Biochemist: The target is the Cupin 2 conserved barrel domain protein from Oceanithermus.

Target sequence: MEIIDASEATGAPARKVYDHPQGQALMVVLKPGETLRRHTAPVDIFIYVLEGEGVVHVGEASARVRPDLLVPCAAGVPHALENTGEAVLRALVVKLGAG

Starting nanobody: EVQLVESGGGLVQPGGSLRLSCAASGRTSSILKMAWYRQAPGKGRELVAGITSIGSTKYADSVKGRFTISRDNAKNTLYLQMNSLRPEDTAVYYCAAVLPTLTIIKGFSEKDFKYWGQGTLVTVSS

Nothing here is measured in a lab: the structures are computed, and each effect is judged by how a model rates the interface.

Numbering each chain sequentially, what does the binder mutation pair Ser56Gln/Lys106Trp do?

Structural biologist: It is expected to enhance affinity, and this candidate becomes the baseline. In CDR2, Ser56 only grazes the target's Arg38, whereas the longer Gln56 rests against it and hydrogen-bonds to the backbone of target Gly59. In CDR3, Trp106 lies against target Ala61, as the lysine does. Glutamine's reach and tryptophan's broad nonpolar face could each help, but their effects can't be separated.

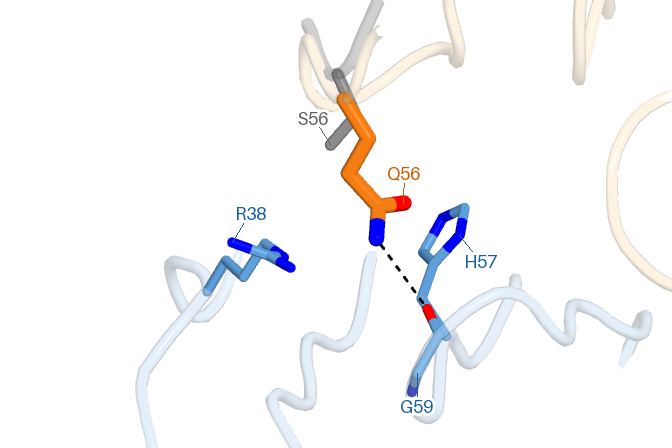
Binder Ser56Gln near target Arg38, His57 and Gly59, with the old side chain gray, the new one orange and target residues blue. The close-ups each come from a single predicted structure, whose polar contacts are dashed; the description keeps to bonds found in a majority of the models.

Biochemist: What about Leu32Trp/Ile105Leu on that baseline?

Structural biologist: That candidate is far less likely to bind, by the model. In the baseline, Leu32 in CDR1 leans on target Ser62, and Ile105 in CDR3 shares a backbone hydrogen bond with that same serine. The mutant has no reliable predicted arrangement, so its contacts are unknown. A bulky indole may crowd the site, though either mutation could be responsible.

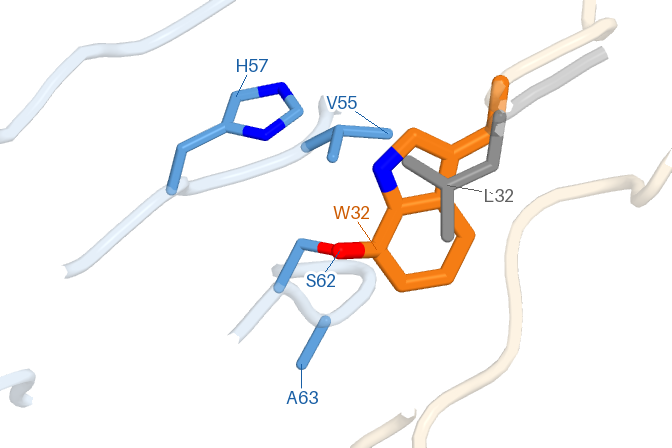
Binder Leu32Trp beside target Val55, His57, Ser62 and Ala63.

Biochemist: How does Ile54Thr/Ile104Met fare?

Structural biologist: It is predicted to destabilize the complex severely. Ile54 in CDR2 nestles against the target's Arg38, His57 and Glu82, while Ile104 in CDR3 meets target Ala61. Even charged residues offer carbon surfaces for packing, which a smaller, more polar threonine might cover poorly. But the model can't place this candidate confidently, and methionine may contribute.

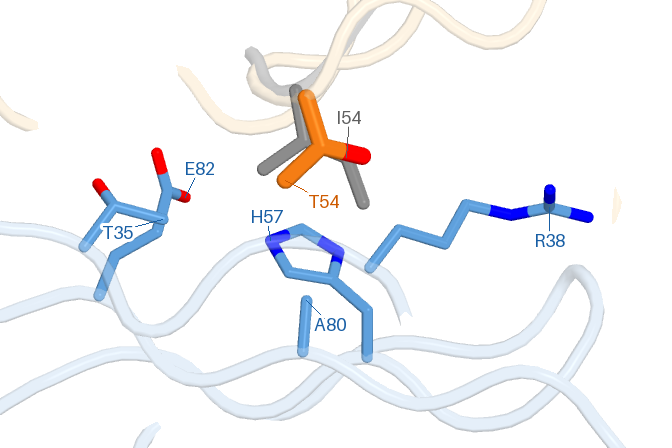
Binder Ile54Thr among target Thr35, Arg38, His57, Ala80 and Glu82.

Biochemist: And Thr101Tyr alone?

Structural biologist: It is predicted to be strongly deleterious. Thr101 in CDR3 bonds backbone to backbone with target Arg64, and with tyrosine no convincing complex emerges. Tyrosine has the same main-chain atoms, so I suspect its large ring disturbs the loop shape that presents them.

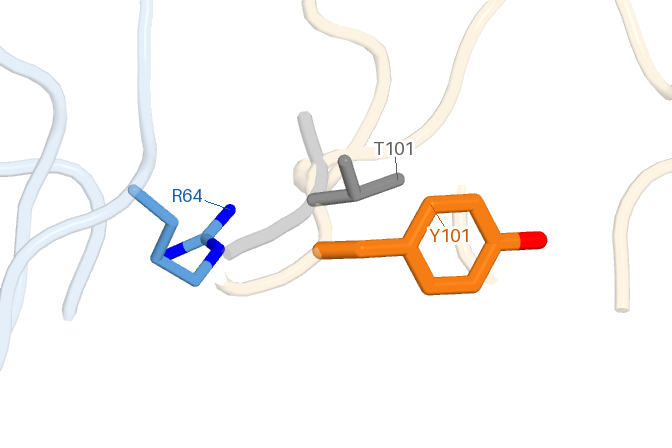
Binder Thr101Tyr next to target Arg64.

Biochemist: What happens with Leu32Met/Ile105Leu?

Structural biologist: The pair is predicted to be neutral, so the baseline stays. Met32 keeps the contact with target Ser62 and also reaches target Val55, while Leu105 preserves the backbone bond to Ser62. A flexible nonpolar chain seems acceptable at binder position 32. Since Leu105 is tolerated here, tryptophan becomes the likelier cause of the Leu32Trp/Ile105Leu loss.

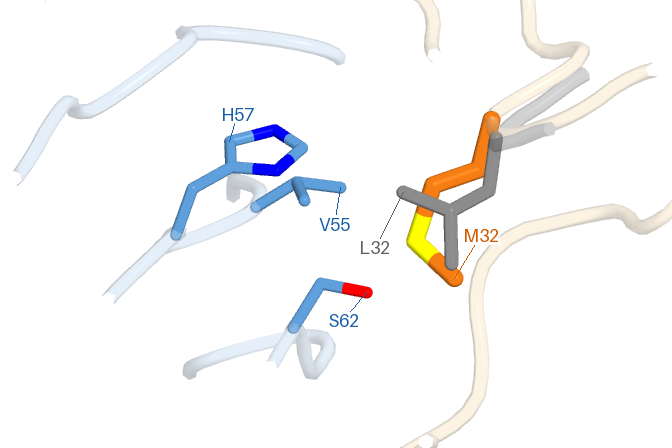
Binder Leu32Met with target Val55, His57 and Ser62.

Biochemist: What is the prediction for Leu32Gln/Ser53Arg?

Structural biologist: It is expected to reduce affinity sharply. Ser53 in CDR2 hydrogen-bonds to target Glu82, and Leu32 supplies nonpolar packing against target Ser62. Arginine might seem a natural partner for glutamate, but there is no trustworthy structure to show such a pairing. Its bulk, glutamine's polarity or both could be at fault.

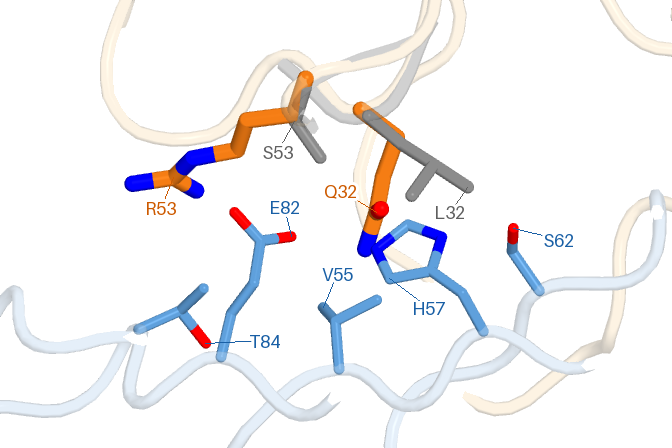
Binder Leu32Gln/Ser53Arg laid onto the baseline pose, near target Val55, His57, Ser62 and Glu82.

Biochemist: And Leu32Ile/Ile105Thr?

Structural biologist: By the model, this candidate is much less likely to bind. Both original residues meet target Ser62, one by packing and one through its backbone, and the new contacts can't be assigned. Both replacements branch at the beta carbon: that alters the shape at position 32, while at 105, already branched, the change is in size and polarity. Either might unsettle the fit.

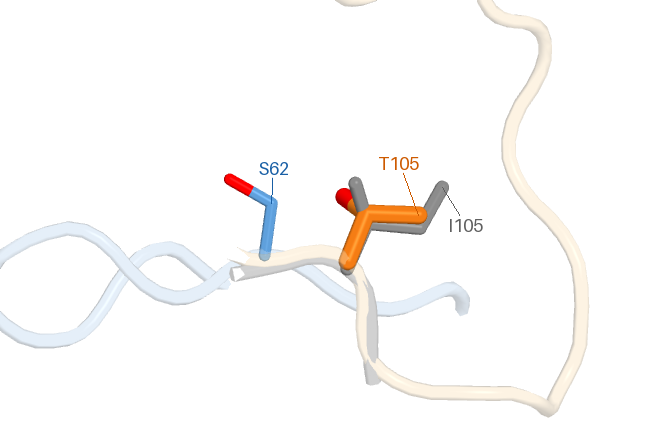
Binder Ile105Thr beside target Ser62.

Biochemist: What does Lys33Tyr do?

Structural biologist: It is predicted to destabilize the complex. Lys33 in CDR1 donates a hydrogen bond to the backbone of target Glu60. Tyrosine instead lies against target Ser62 and hydrogen-bonds to it. Those new contacts apparently don't repay the loss of the original bond, or perhaps of a positive charge near an acidic residue.

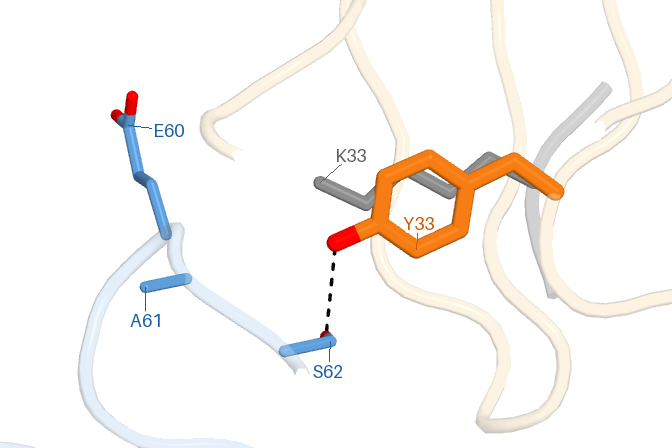
Binder Lys33Tyr near target Glu60, Ala61 and Ser62.

Biochemist: How about Thr101Val/Ile105Val?

Structural biologist: Together they are predicted to be highly deleterious. These positions make backbone bonds to the target's Arg64 and Ser62, along one strand, and the mutant finds no dependable placement. Valine replaces threonine's hydroxyl with a methyl and shortens isoleucine by a carbon. At least one of these modest changes seems to matter, perhaps by altering the conformation of CDR3.

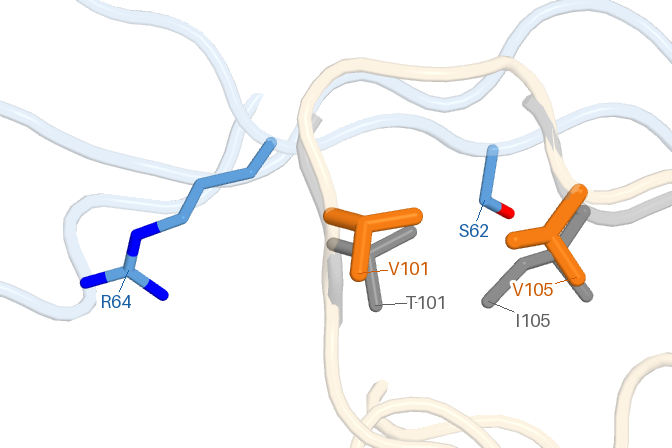
Binder Thr101Val/Ile105Val alongside target Ser62 and Arg64.

Biochemist: What comes of Ser53Asp/Lys58Arg?

Structural biologist: That pair is expected to reduce affinity greatly. Aspartate puts a negative charge where serine bonds to target Glu82, so repulsion is plausible, though the modelled complex is too uncertain to show it. The binder's Lys58 has no consistent target contact in this baseline, but that doesn't clear the arginine.

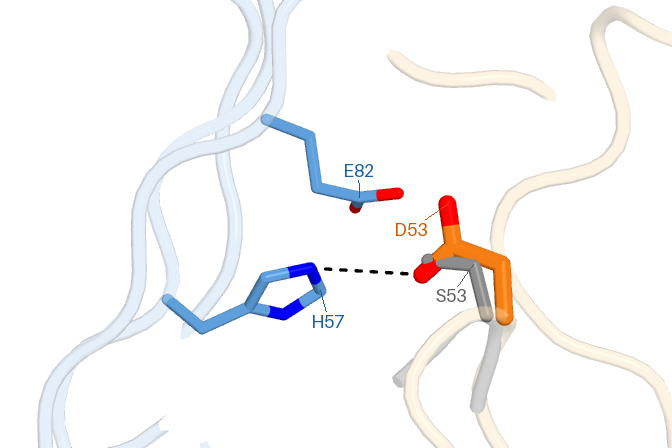
Binder Ser53Asp near target His57 and Glu82.

Biochemist: And Ile104Pro?

Structural biologist: On this baseline, it is predicted to destabilize the complex greatly. Ile104 rests on target Ala61, and the proline candidate can't be positioned with confidence. Proline restricts the backbone right beside the binder's Ile105, which bonds to the target strand, so it may not suit the loop in its present sequence context.

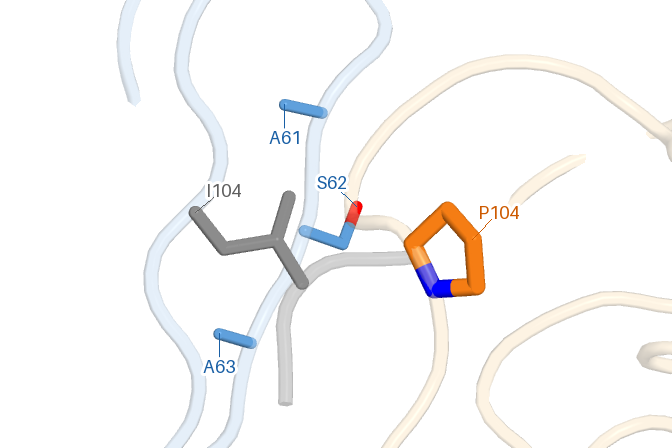
Binder Ile104Pro superimposed on the baseline pose, with target Ala61, Ser62 and Ala63.

Biochemist: What does the model make of Ile105Arg?

Structural biologist: It rates the candidate far less likely to bind. No credible complex remains in which to check the backbone bond to target Ser62. This single mutation shows that the side chain matters even where the contact is through the main chain. A long, charged residue may fail to support the loop as isoleucine or leucine can.

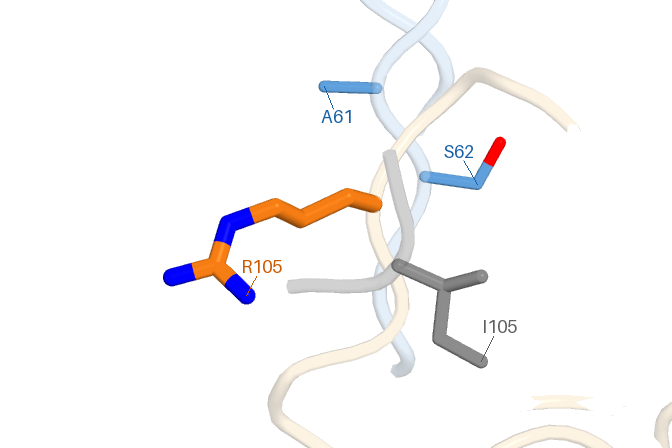
Binder Ile105Arg overlaid on the baseline pose, beside target Ala61 and Ser62.

Biochemist: How does Ser53Lys compare with the baseline?

Structural biologist: It is predicted to be very deleterious. Lysine could in principle replace serine's hydrogen bond to target Glu82 with a salt bridge, yet the model settles on no clear arrangement. Complementary charge seems insufficient, possibly because the chain is too long for the space.

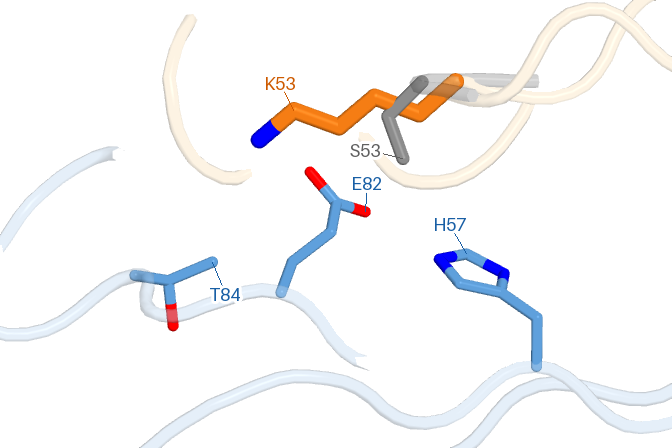
Binder Ser53Lys with target His57, Glu82 and Thr84.

Biochemist: And Ser53Tyr?

Structural biologist: Tyrosine is expected to reduce affinity steeply. It keeps a hydroxyl, but much farther from the backbone than the one serine offers target Glu82, and its contacts can't be established. Every replacement here is larger than serine, which suggests a size limit.

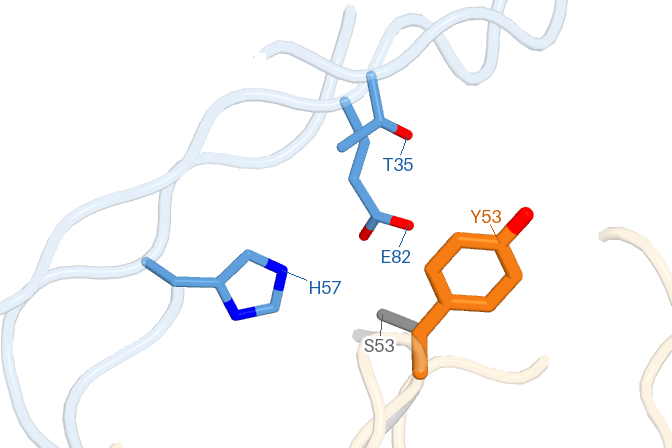
Binder Ser53Tyr placed on the baseline pose, near target Thr35, His57 and Glu82.

Biochemist: What about Ile104Gln/Ile105Thr?

Structural biologist: This pair is predicted to destabilize the complex badly. Two nonpolar residues facing the target's Ala61 and Ser62 become polar, and the binder's placement becomes uncertain. Lost hydrophobic packing is a reasonable guess. Both candidates carrying Thr105 fare poorly, but neither isolates it.

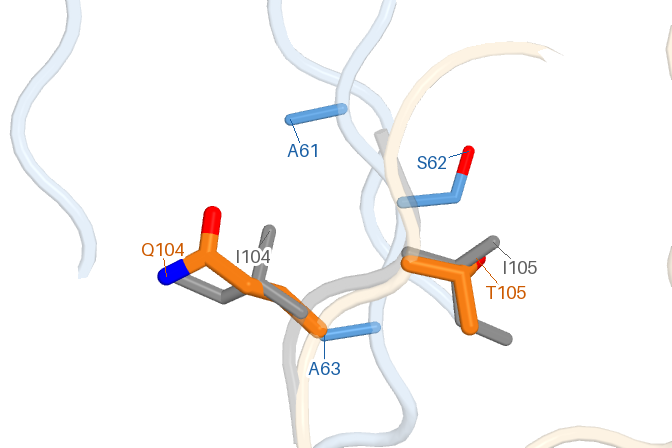
Binder Ile104Gln/Ile105Thr along target Ala61, Ser62 and Ala63.

Biochemist: What is the effect of Pro100Ala/Ile104Asp?

Structural biologist: The candidate is much less likely to bind, by the model. Pro100 in CDR3 sits against the target's Val55 and Arg64, and Ile104 against its Ala61. Alanine gives up the ring's rigidity and some surface, while aspartate brings charge to a nonpolar contact. Lacking a reliable mutant structure, I can't choose between those explanations.

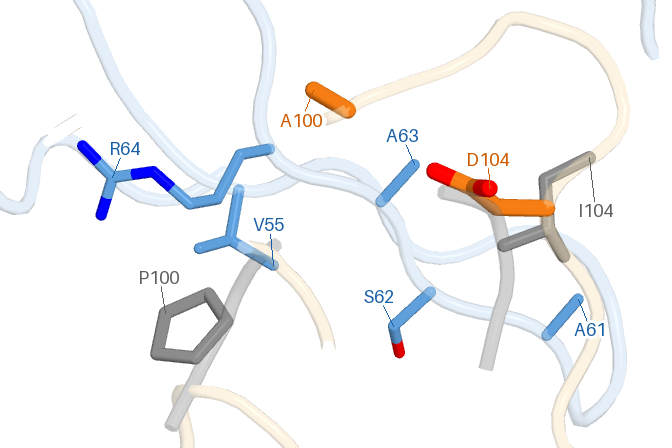
Binder Pro100Ala/Ile104Asp with target Val55 and Ala61 through Arg64.

Biochemist: And Ile104Val/Phe108Tyr?

Structural biologist: It is predicted to be deleterious. Val104 still touches target Ala61, and neither aromatic residue at binder position 108 engages the target consistently. The contacts don't explain the decline.

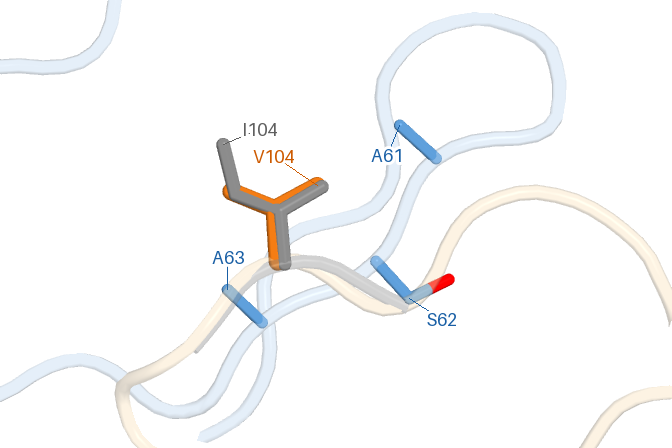
Binder Ile104Val near target Ala61, Ser62 and Ala63.

Biochemist: What does Phe113Met do?

Structural biologist: It is predicted to stabilize the complex, and it joins the baseline. Neither residue at this CDR3 position has a lasting target contact. Elsewhere, however, the binder's Lys58 gains a salt bridge to target Glu60. Exchanging a rigid ring for a flexible chain may let the binder settle differently, which would make the effect indirect.

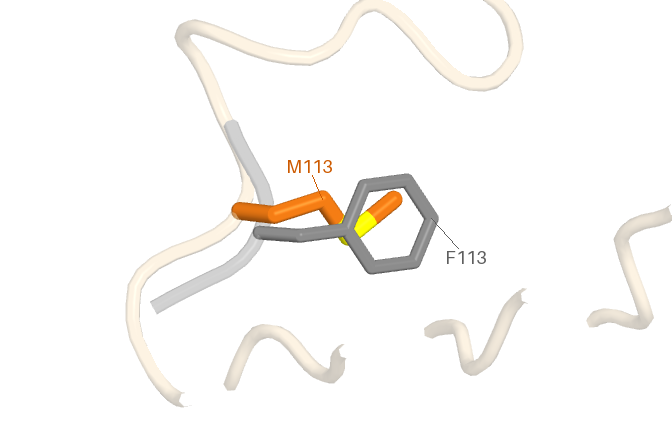
Binder Phe113Met, with no target residue close enough to be drawn.

Biochemist: And Ile104Pro/Asp112Tyr on that baseline?

Structural biologist: The pair is predicted to be beneficial and is carried forward. Ile104 now only brushes the target's Ala61, Ser62 and Ala63, and proline does likewise. Neither Asp112 nor Tyr112 in CDR3 holds a target contact, so the contacts leave the gain unexplained. Proline alone is strongly deleterious in the earlier prediction, which suggests that Met113, Tyr112 or both change what the loop accepts.

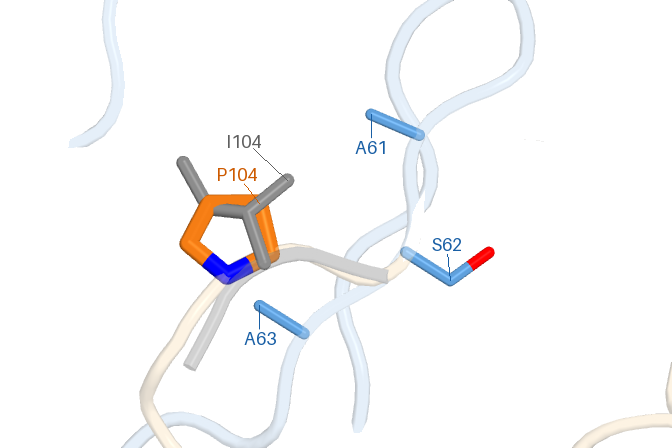
Binder Ile104Pro beside target Ala61, Ser62 and Ala63.

Biochemist: Which design comes out best overall?

Structural biologist: The one carrying Ser56Gln/Ile104Pro/Lys106Trp/Asp112Tyr/Phe113Met. By the model, it is far more likely to bind than the starting nanobody, although confidence in its interface is moderate.

Its sequence: EVQLVESGGGLVQPGGSLRLSCAASGRTSSILKMAWYRQAPGKGRELVAGITSIGQTKYADSVKGRFTISRDNAKNTLYLQMNSLRPEDTAVYYCAAVLPTLTPIWGFSEKYMKYWGQGTLVTVSS

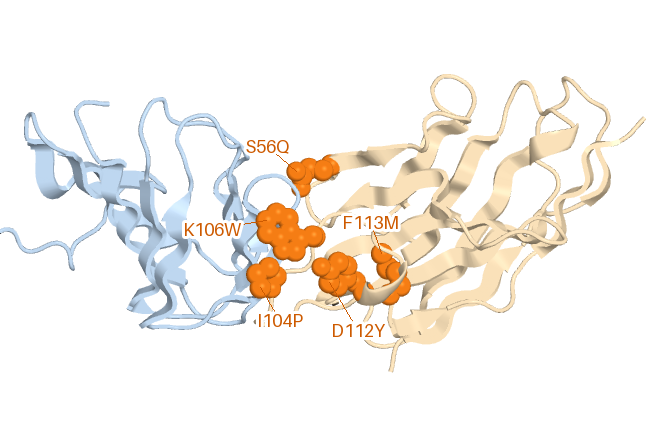
The whole final complex, target pale blue and binder pale orange, with side chains that differ from the start as orange spheres.

Biochemist: So what does this target want from a binder?

Structural biologist: The predictions favor a CDR3 that pairs with the target's main chain, with binder Thr101, Ile105 and Gly107 bonding to target Arg64, Ser62 and Glu60, respectively. They favor keeping threonine at 101 and isoleucine, or possibly leucine, at 105. Around these, binder Pro100 and Leu102 cover target Arg64, and Trp106 covers target Ala61.

In CDR1, they favor a medium-sized nonpolar residue, leucine or methionine, at 32 against target Val55 and Ser62, and lysine at 33 for the backbone of target Glu60. In CDR2, the preferred set is a small serine at 53 for target Glu82, isoleucine at 54 against target Arg38, His57 and Glu82, and glutamine at 56 reaching Arg38. The evidence for 32, 54, 56 and 106 comes only from paired mutations.

The predictions argue against large residues at binder position 53, tyrosine at 33 or 101, and arginine at 105. They favor methionine at 113 despite its lack of direct contact, and support proline at 104 only in the company of Tyr112 and Met113.